# Side-chain changes in a minibinder against an Enterocloster catechol 2,3-dioxygenase

This site on catechol 2,3-dioxygenase from Enterocloster mixes aspartates with aromatic and aliphatic side chains across its strands and loops. A binder has to cover the nonpolar surface without leaving nearby carboxylates deprived of both water and polar partners.

Target sequence: MIDACNGLRMHHSALCVSDWERSKQFYCDGLGFEYMLEFPGFFPEQKIAMLRLPNGGVIEMFSHGKPGLPSADDRTFTAGSYFQYCFQVPSAEDVDRLYDYVIHELGGTSHVPPADYDMKHDGTVMAHACFVCGPDGEILEFIKLPDEYLTVPRK

Starting binder sequence: SKKTREELLELYKERASGAMRYQFKQFQNFAKYLGEKESRFLPEYEEMIKKSFRNAAKVYAKRYNLSEKEVVKIAKDKLEEFFKAVRAR

The two are predicted to dock like this:
Amino acid sequence: MIDACNGLRMHHSALCVSDWERSKQFYCDGLGFEYMLEFPGFFPEQKIAMLRLPNGGVIEMFSHGKPGLPSADDRTFTAGSYFQYCFQVPSAEDVDRLYDYVIHELGGTSHVPPADYDMKHDGTVMAHACFVCGPDGEILEFIKLPDEYLTVPRK
Amino acid sequence: SKKTREELLELYKERASGAMRYQFKQFQNFAKYLGEKESRFLPEYEEMIKKSFRNAAKVYAKRYNLSEKEVVKIAKDKLEEFFKAVRAR
Repeated sequence: MIDACNGLRMHHSALCVSDWERSKQFYCDGLGFEYMLEFPGFFPEQKIAMLRLPNGGVIEMFSHGKPGLPSADDRTFTAGSYFQYCFQVPSAEDVDRLYDYVIHELGGTSHVPPADYDMKHDGTVMAHACFVCGPDGEILEFIKLPDEYLTVPRK
Repeated sequence: SKKTREELLELYKERASGAMRYQFKQFQNFAKYLGEKESRFLPEYEEMIKKSFRNAAKVYAKRYNLSEKEVVKIAKDKLEEFFKAVRAR
């Protein structure tokens, strides 16, 4: 490990979307992302935008994504792929509220309803989580973890 | 609106069933990925899941001020039904 590694911060992950306005509405109007930056993509009609949550985290959307993700239940482990986005949530109650909100108000779909998970199978690390699908089938997780496993602000 | 005790127990049944189906589907996907039969892992998996669901039931009972013994029994009964169906396939 070199000293430059100490400066690493997660900035964004990239998401291809098939319907720009639908996904923009879902993430910005629905989930409160700021439409931070828009710029041209890899060809003249393509655009890219960075969407930012007030509490940290950036999604980079690419227009002209081809639809066709299999059902969330049918996705398998592919080495090197990202499986889901995960959002840290302050309480188990907020996990449940966000699940209901996405499903009933934003047009998202259920993947796994809220439940409690014994992560180590010995009761020592309990999480509360749900999984929903966004407009193109991308899996989004809302999780409450024990405080010691929460992300911390960068100094 | 505030949910009754009966509504919270029915909600628990729904949520536990969802979590079990999800976790079992991932187990099946993993076995398929390895090219292995599910039966090779099922006994160890069942023991692990029983322990995990008992602990999750206790958390739910505490959150909603429900009888721990009652919610744990529901979890146990749900898992017995689930794995009985799995073995009958």

The 89-residue minibinder meets the site with two helices. All structures and all gains or losses in binding are computed, and none has been checked by experiment. Each variant is compared with the reference, the best design up to that point.

## Helix 2 and the target's acidic strand

The first variant combines S52Q and V59A. Binder Ser52 lies against target Asp118 and hydrogen-bonds to His121, while binder Val59 rests on target Asp116 and Met126. Predicted affinity decreases sharply, and the complex cannot be modelled reliably. Glutamine may crowd a close contact while alanine gives up nonpolar surface, but their effects are not separable.

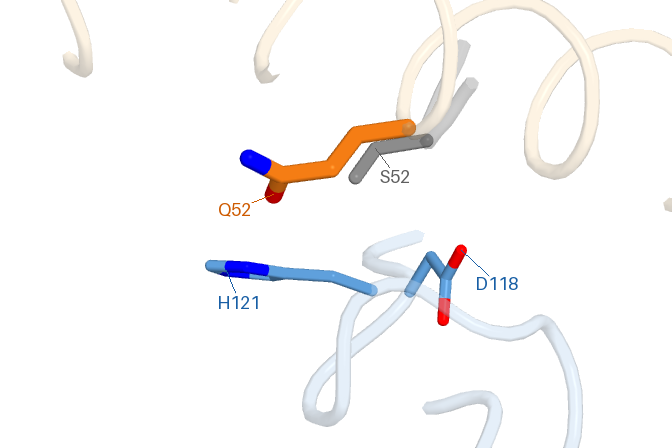
S52Q beside target Asp118 and His121, with the old side chain gray, the new one orange and target residues blue. Dashes in these pictures mark polar contacts in a single prediction; the text counts only contacts that most of the models share.

R63Y replaces the binder arginine that forms a salt bridge with target Asp116. The mutation is predicted to impair binding, and the binder's placement becomes uncertain. Neutral tyrosine cannot balance the aspartate's charge, which is the likely cause.

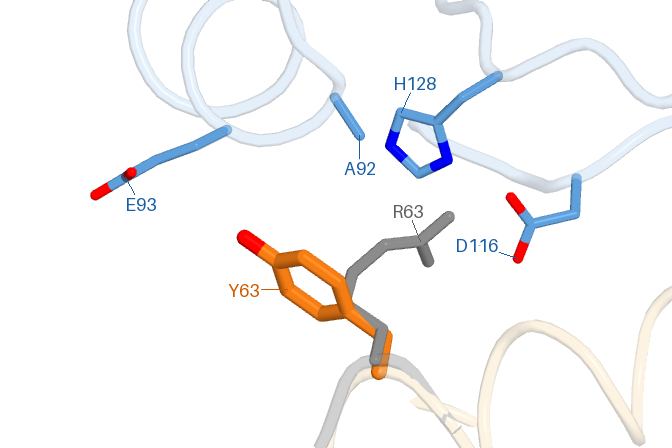
R63Y with target Ala92, Glu93, Asp116 and His128.

## Helix 1 and the target's aromatic residues

Q23N and Q26E alter two binder glutamines: Gln23 contacts target Tyr117, and Gln26 grazes target Phe77 and Phe83. Together they are predicted to impair binding severely, and no dependable bound arrangement emerges. Asparagine may be too short to cover the tyrosine, and a negative charge probably suits neither the phenyl rings nor their acidic surroundings.

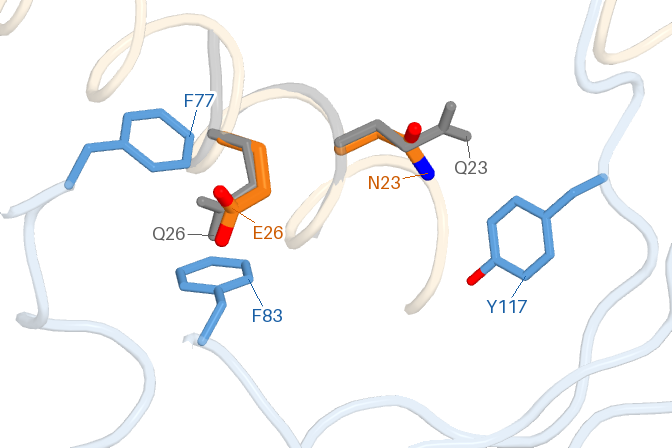
Q23N and Q26E with target Phe77, Phe83 and Tyr117.

R21A shortens a binder arginine that has no persistent contact with the target. Predicted affinity is essentially unchanged. Alanine also stays clear of the target, and although binder Asn29 now meets target Phe77, the mutation is not carried forward.

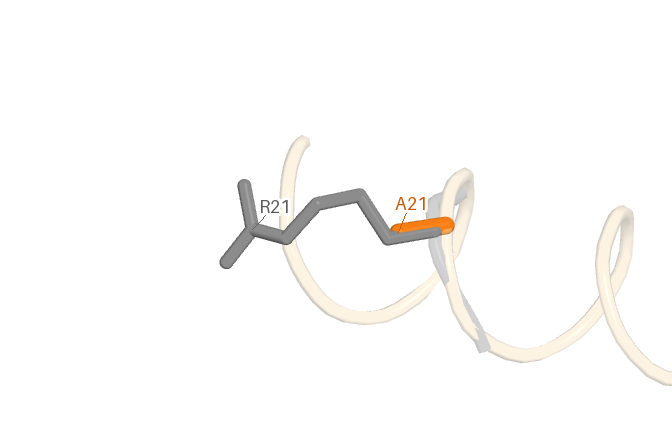
R21A, with no target residue near enough to draw.

## Contacts around target Asp96 and from Asp116 to Gly123

The next variant pairs Y60H with R63Y. Binder Tyr60 only brushes target Asp116, the salt-bridge partner of binder Arg63. A large decrease in predicted affinity follows, with no trustworthy model of the complex. The loss exceeds that of R63Y alone, suggesting an added cost from Y60H that the tyrosine's faint contact does not explain.

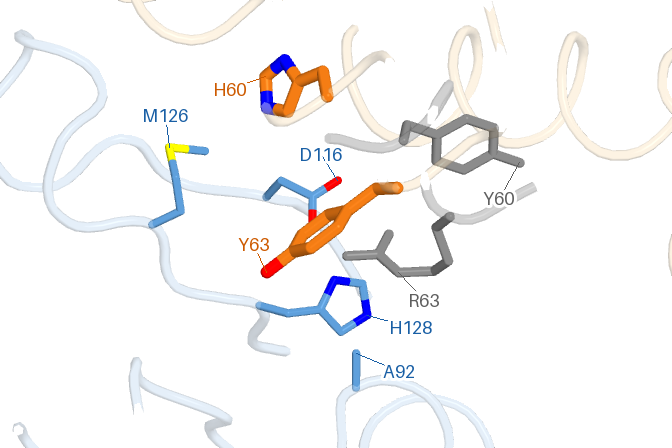
Y60H and R63Y with target Ala92, Asp116, Met126 and His128.

M48Q and S52K change binder Met48, which leans on target His121, and binder Ser52, which hydrogen-bonds to that histidine and touches target Asp118. Predicted affinity decreases. Both new side chains reach His121, and the lysine also touches Asp118, but the hydrogen bond is gone and no salt bridge replaces it. As with S52Q, a longer side chain may lack serine's fit, though neither variant isolates this position.

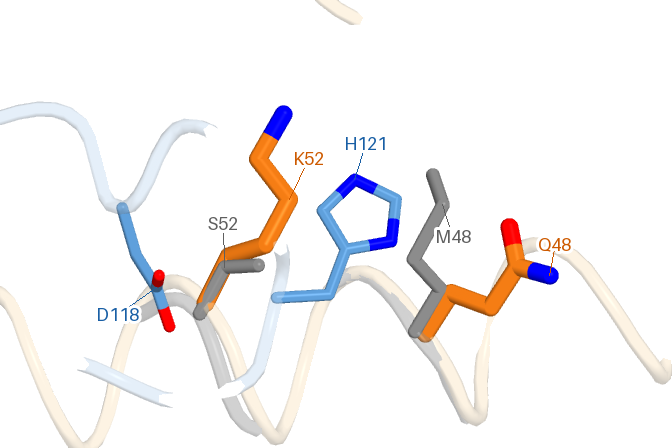
M48Q and S52K beside target Asp118 and His121.

R15I and N55L put aliphatic groups at two polar positions. Binder Arg15 forms a salt bridge with target Asp96 and lies against Pro114; binder Asn55 hydrogen-bonds to target Asp118 and touches Gly123. The pair is predicted to impair binding greatly, leaving the new contacts unresolved. Neither replacement can donate a side-chain hydrogen bond, so both aspartates plausibly lose a partner.

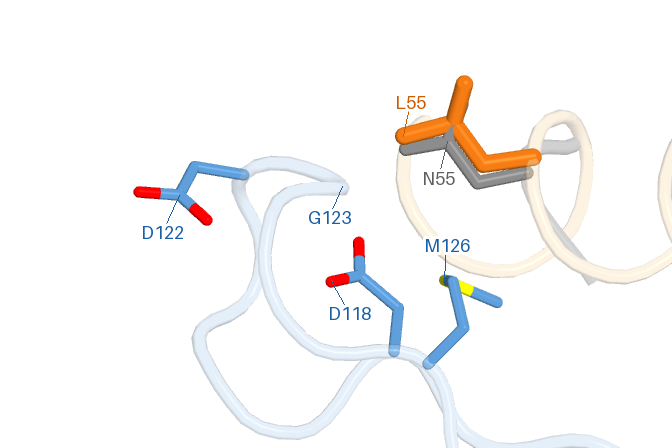
N55L with target Asp118, Asp122, Gly123 and Met126.

R15L and N55E replace the same binder partners of target Asp96 and Asp118. Predicted affinity again decreases steeply, without a well-defined binding mode. Leucine cannot keep the salt bridge, and glutamate may be repelled by Asp118.

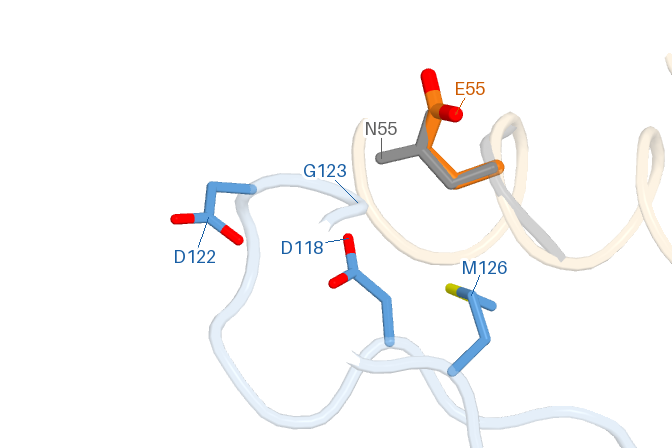
N55E with target Asp118, Asp122, Gly123 and Met126.

Q23L and A56K span both helices, with binder Gln23 against target Tyr117 and binder Ala56 against target Asp116. This combination is predicted to impair binding strongly, and the binder cannot be placed with confidence. Lysine complements the aspartate in charge, but may be too large for the space that alanine occupies.

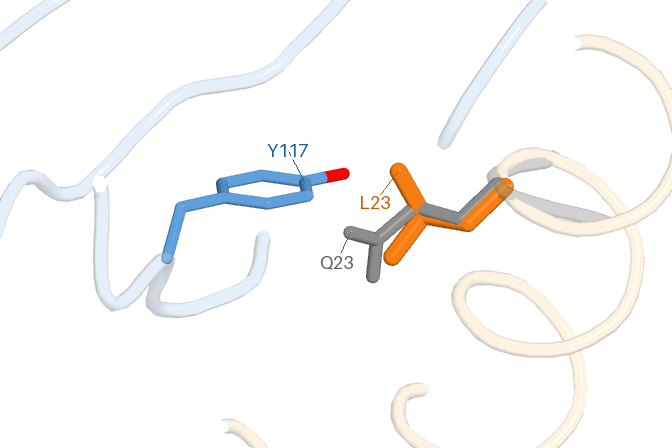
Q23L near target Tyr117, with the variant superimposed on the earlier design's bound position.

## Helix 1 around target Phe77

F30G removes the binder ring that rests on target Phe77. Predicted affinity stays about level, and the starting design remains the reference. Glycine makes only a glancing contact with Phe77, so the aromatic pairing appears to contribute little overall.

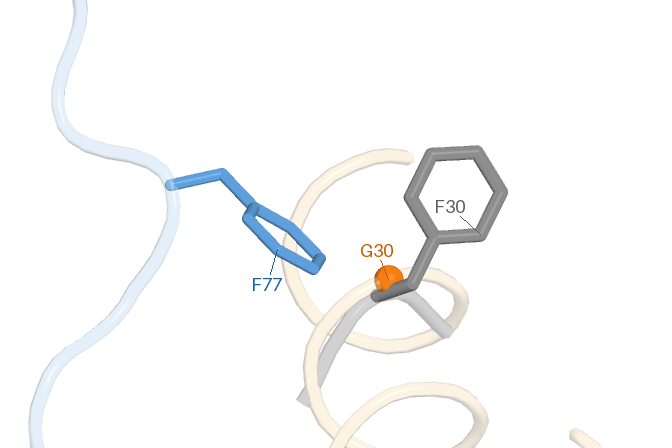
F30G beside target Phe77.

Y33A trims a binder tyrosine that just reaches the same target Phe77. The mutation is predicted to improve binding, and this variant becomes the reference. Ala33 has no lasting target contact, so direct interactions do not explain the gain; alanine's preference for helices may contribute.

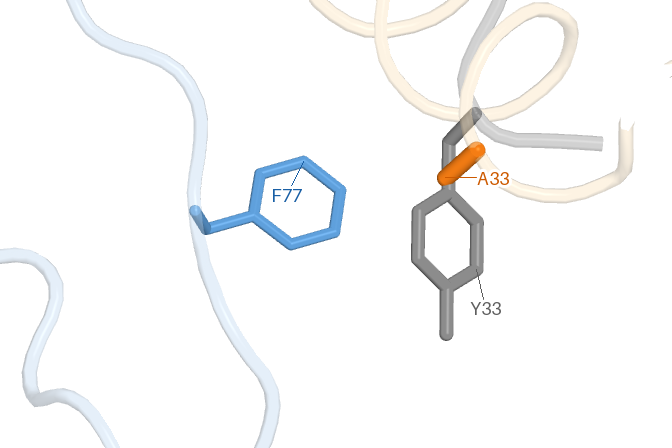
Y33A beside target Phe77.

On this background, Q23L and Q26M replace the binder glutamines that contact target Tyr117 and skim target Phe77, respectively. Predicted affinity increases, and both mutations are kept. Leu23 preserves the Tyr117 contact, while Met26 sits more fully against Phe77. Nonpolar side chains probably suit these rings better than amides do. Leucine's presence here also points to A56K as the likelier liability in the earlier pair, although the backgrounds differ.

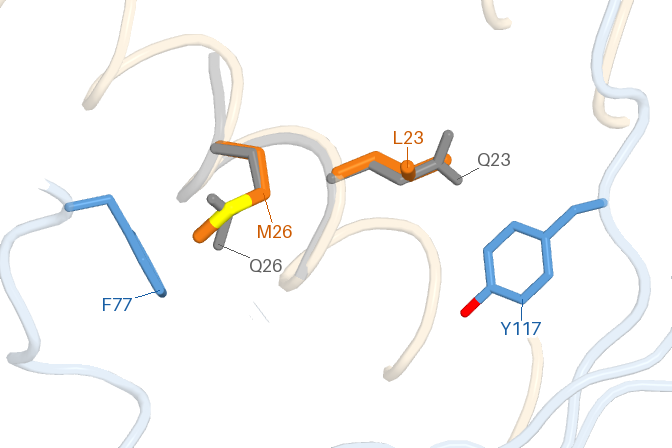
Q23L and Q26M with target Phe77 and Tyr117.

## The strand surface at target Val112 and Phe131

Y22N accompanies N55Y in the next variant. Binder Tyr22 covers target Val112 and Phe131, while binder Asn55 hydrogen-bonds to target Asp118 and touches Gly123 and Met126. The result is a large decrease in predicted affinity. Asn22 keeps only the Val112 contact, and Tyr55 lies against target Asp122, Gly123 and Met126 without bonding to Asp118. Binder Ser52 switches its hydrogen bond from target His121 to Asp118, and binder Asn29 gains one to the backbone of target Arg75. These adjustments apparently cannot offset the lost aromatic cover and asparagine bond.

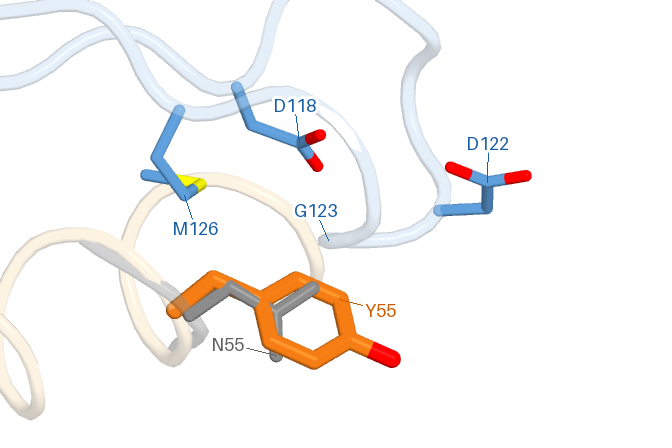
N55Y with target Asp118, Asp122, Gly123 and Met126.

Y22V and A56Y shrink the binder residue over target Val112 and Phe131 and enlarge the one against target Asp116. They are predicted to impair binding severely, and the bound geometry is unresolved. Valine may cover too little surface, and tyrosine, like lysine, may overfill position 56. Either could account for the loss.

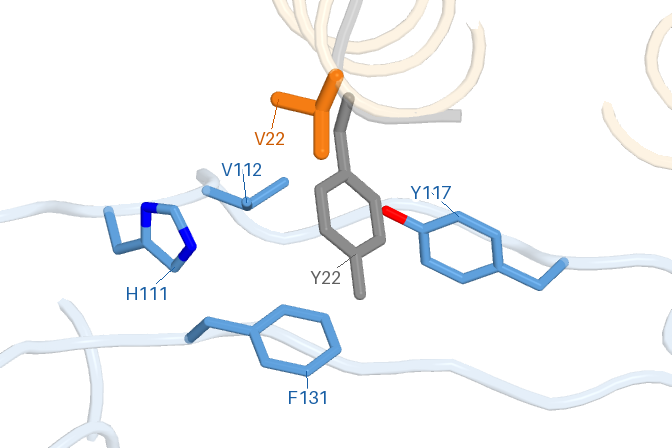
Y22V near target His111, Val112, Tyr117 and Phe131, with the variant superimposed on the earlier design's bound position.

## The loop at target Asp73 and Asp74

K25R is combined with L34A. In the reference, binder Lys25 only grazes target Asp73, and binder Leu34 has no sustained target contact. The pair is predicted to improve binding and is retained. Arg25 hydrogen-bonds to the Asp73 backbone and forms a salt bridge with target Asp74. Ala34 stays off the target, and binder Asn55 loses contact with target Met126. Arginine's broad guanidinium group can engage backbone and carboxylate together, a plausible source of the gain, though L34A may also contribute.

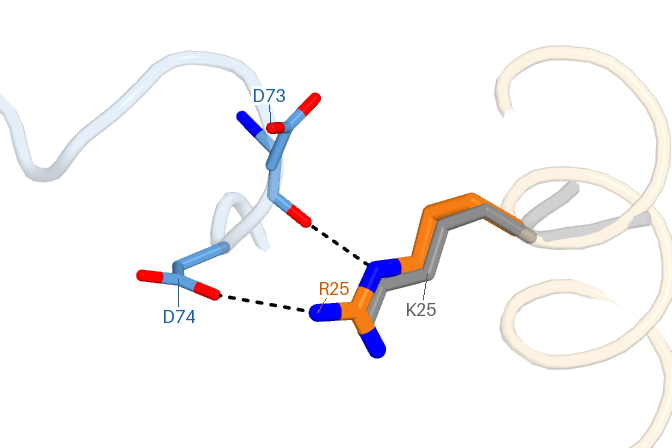
K25R with target Asp73 and Asp74.

## The interface as a whole

The best design carries Q23L, K25R, Q26M, Y33A and L34A, all in helix 1. Its interface is modelled with confidence, and its predicted affinity is far above that of the starting design.

Final binder sequence: SKKTREELLELYKERASGAMRYLFRMFQNFAKAAGEKESRFLPEYEEMIKKSFRNAAKVYAKRYNLSEKEVVKIAKDKLEEFFKAVRAR

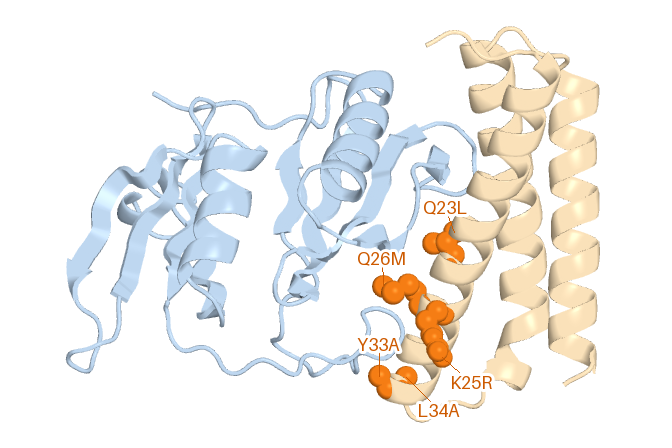
The final complex, with the target pale blue, the binder pale orange and side chains that differ from the start as orange spheres.

The predictions favor arginines at binder positions 15, 25 and 63, facing target Asp96, Asp74 and Asp116, respectively. On helix 1 they also favor nonpolar cover: an aromatic ring at 22 over target Val112, Tyr117 and Phe131, leucine at 23 against Tyr117, and methionine at 26 against Phe77. Large side chains appear unnecessary at binder positions 21, 30, 33 and 34.

On helix 2, the predictions favor compact residues, with binder Ser52 and Asn55 hydrogen-bonding to target His121 and Asp118, and binder Ala56 and Val59 lying against the strand. Most of this evidence comes from paired mutations, so individual roles remain inferences. The binder changes to avoid are added bulk at 52, 55 or 56, smaller side chains at 22 or 59, negative charge at 26 or 55, and removal of the salt-bridging arginines.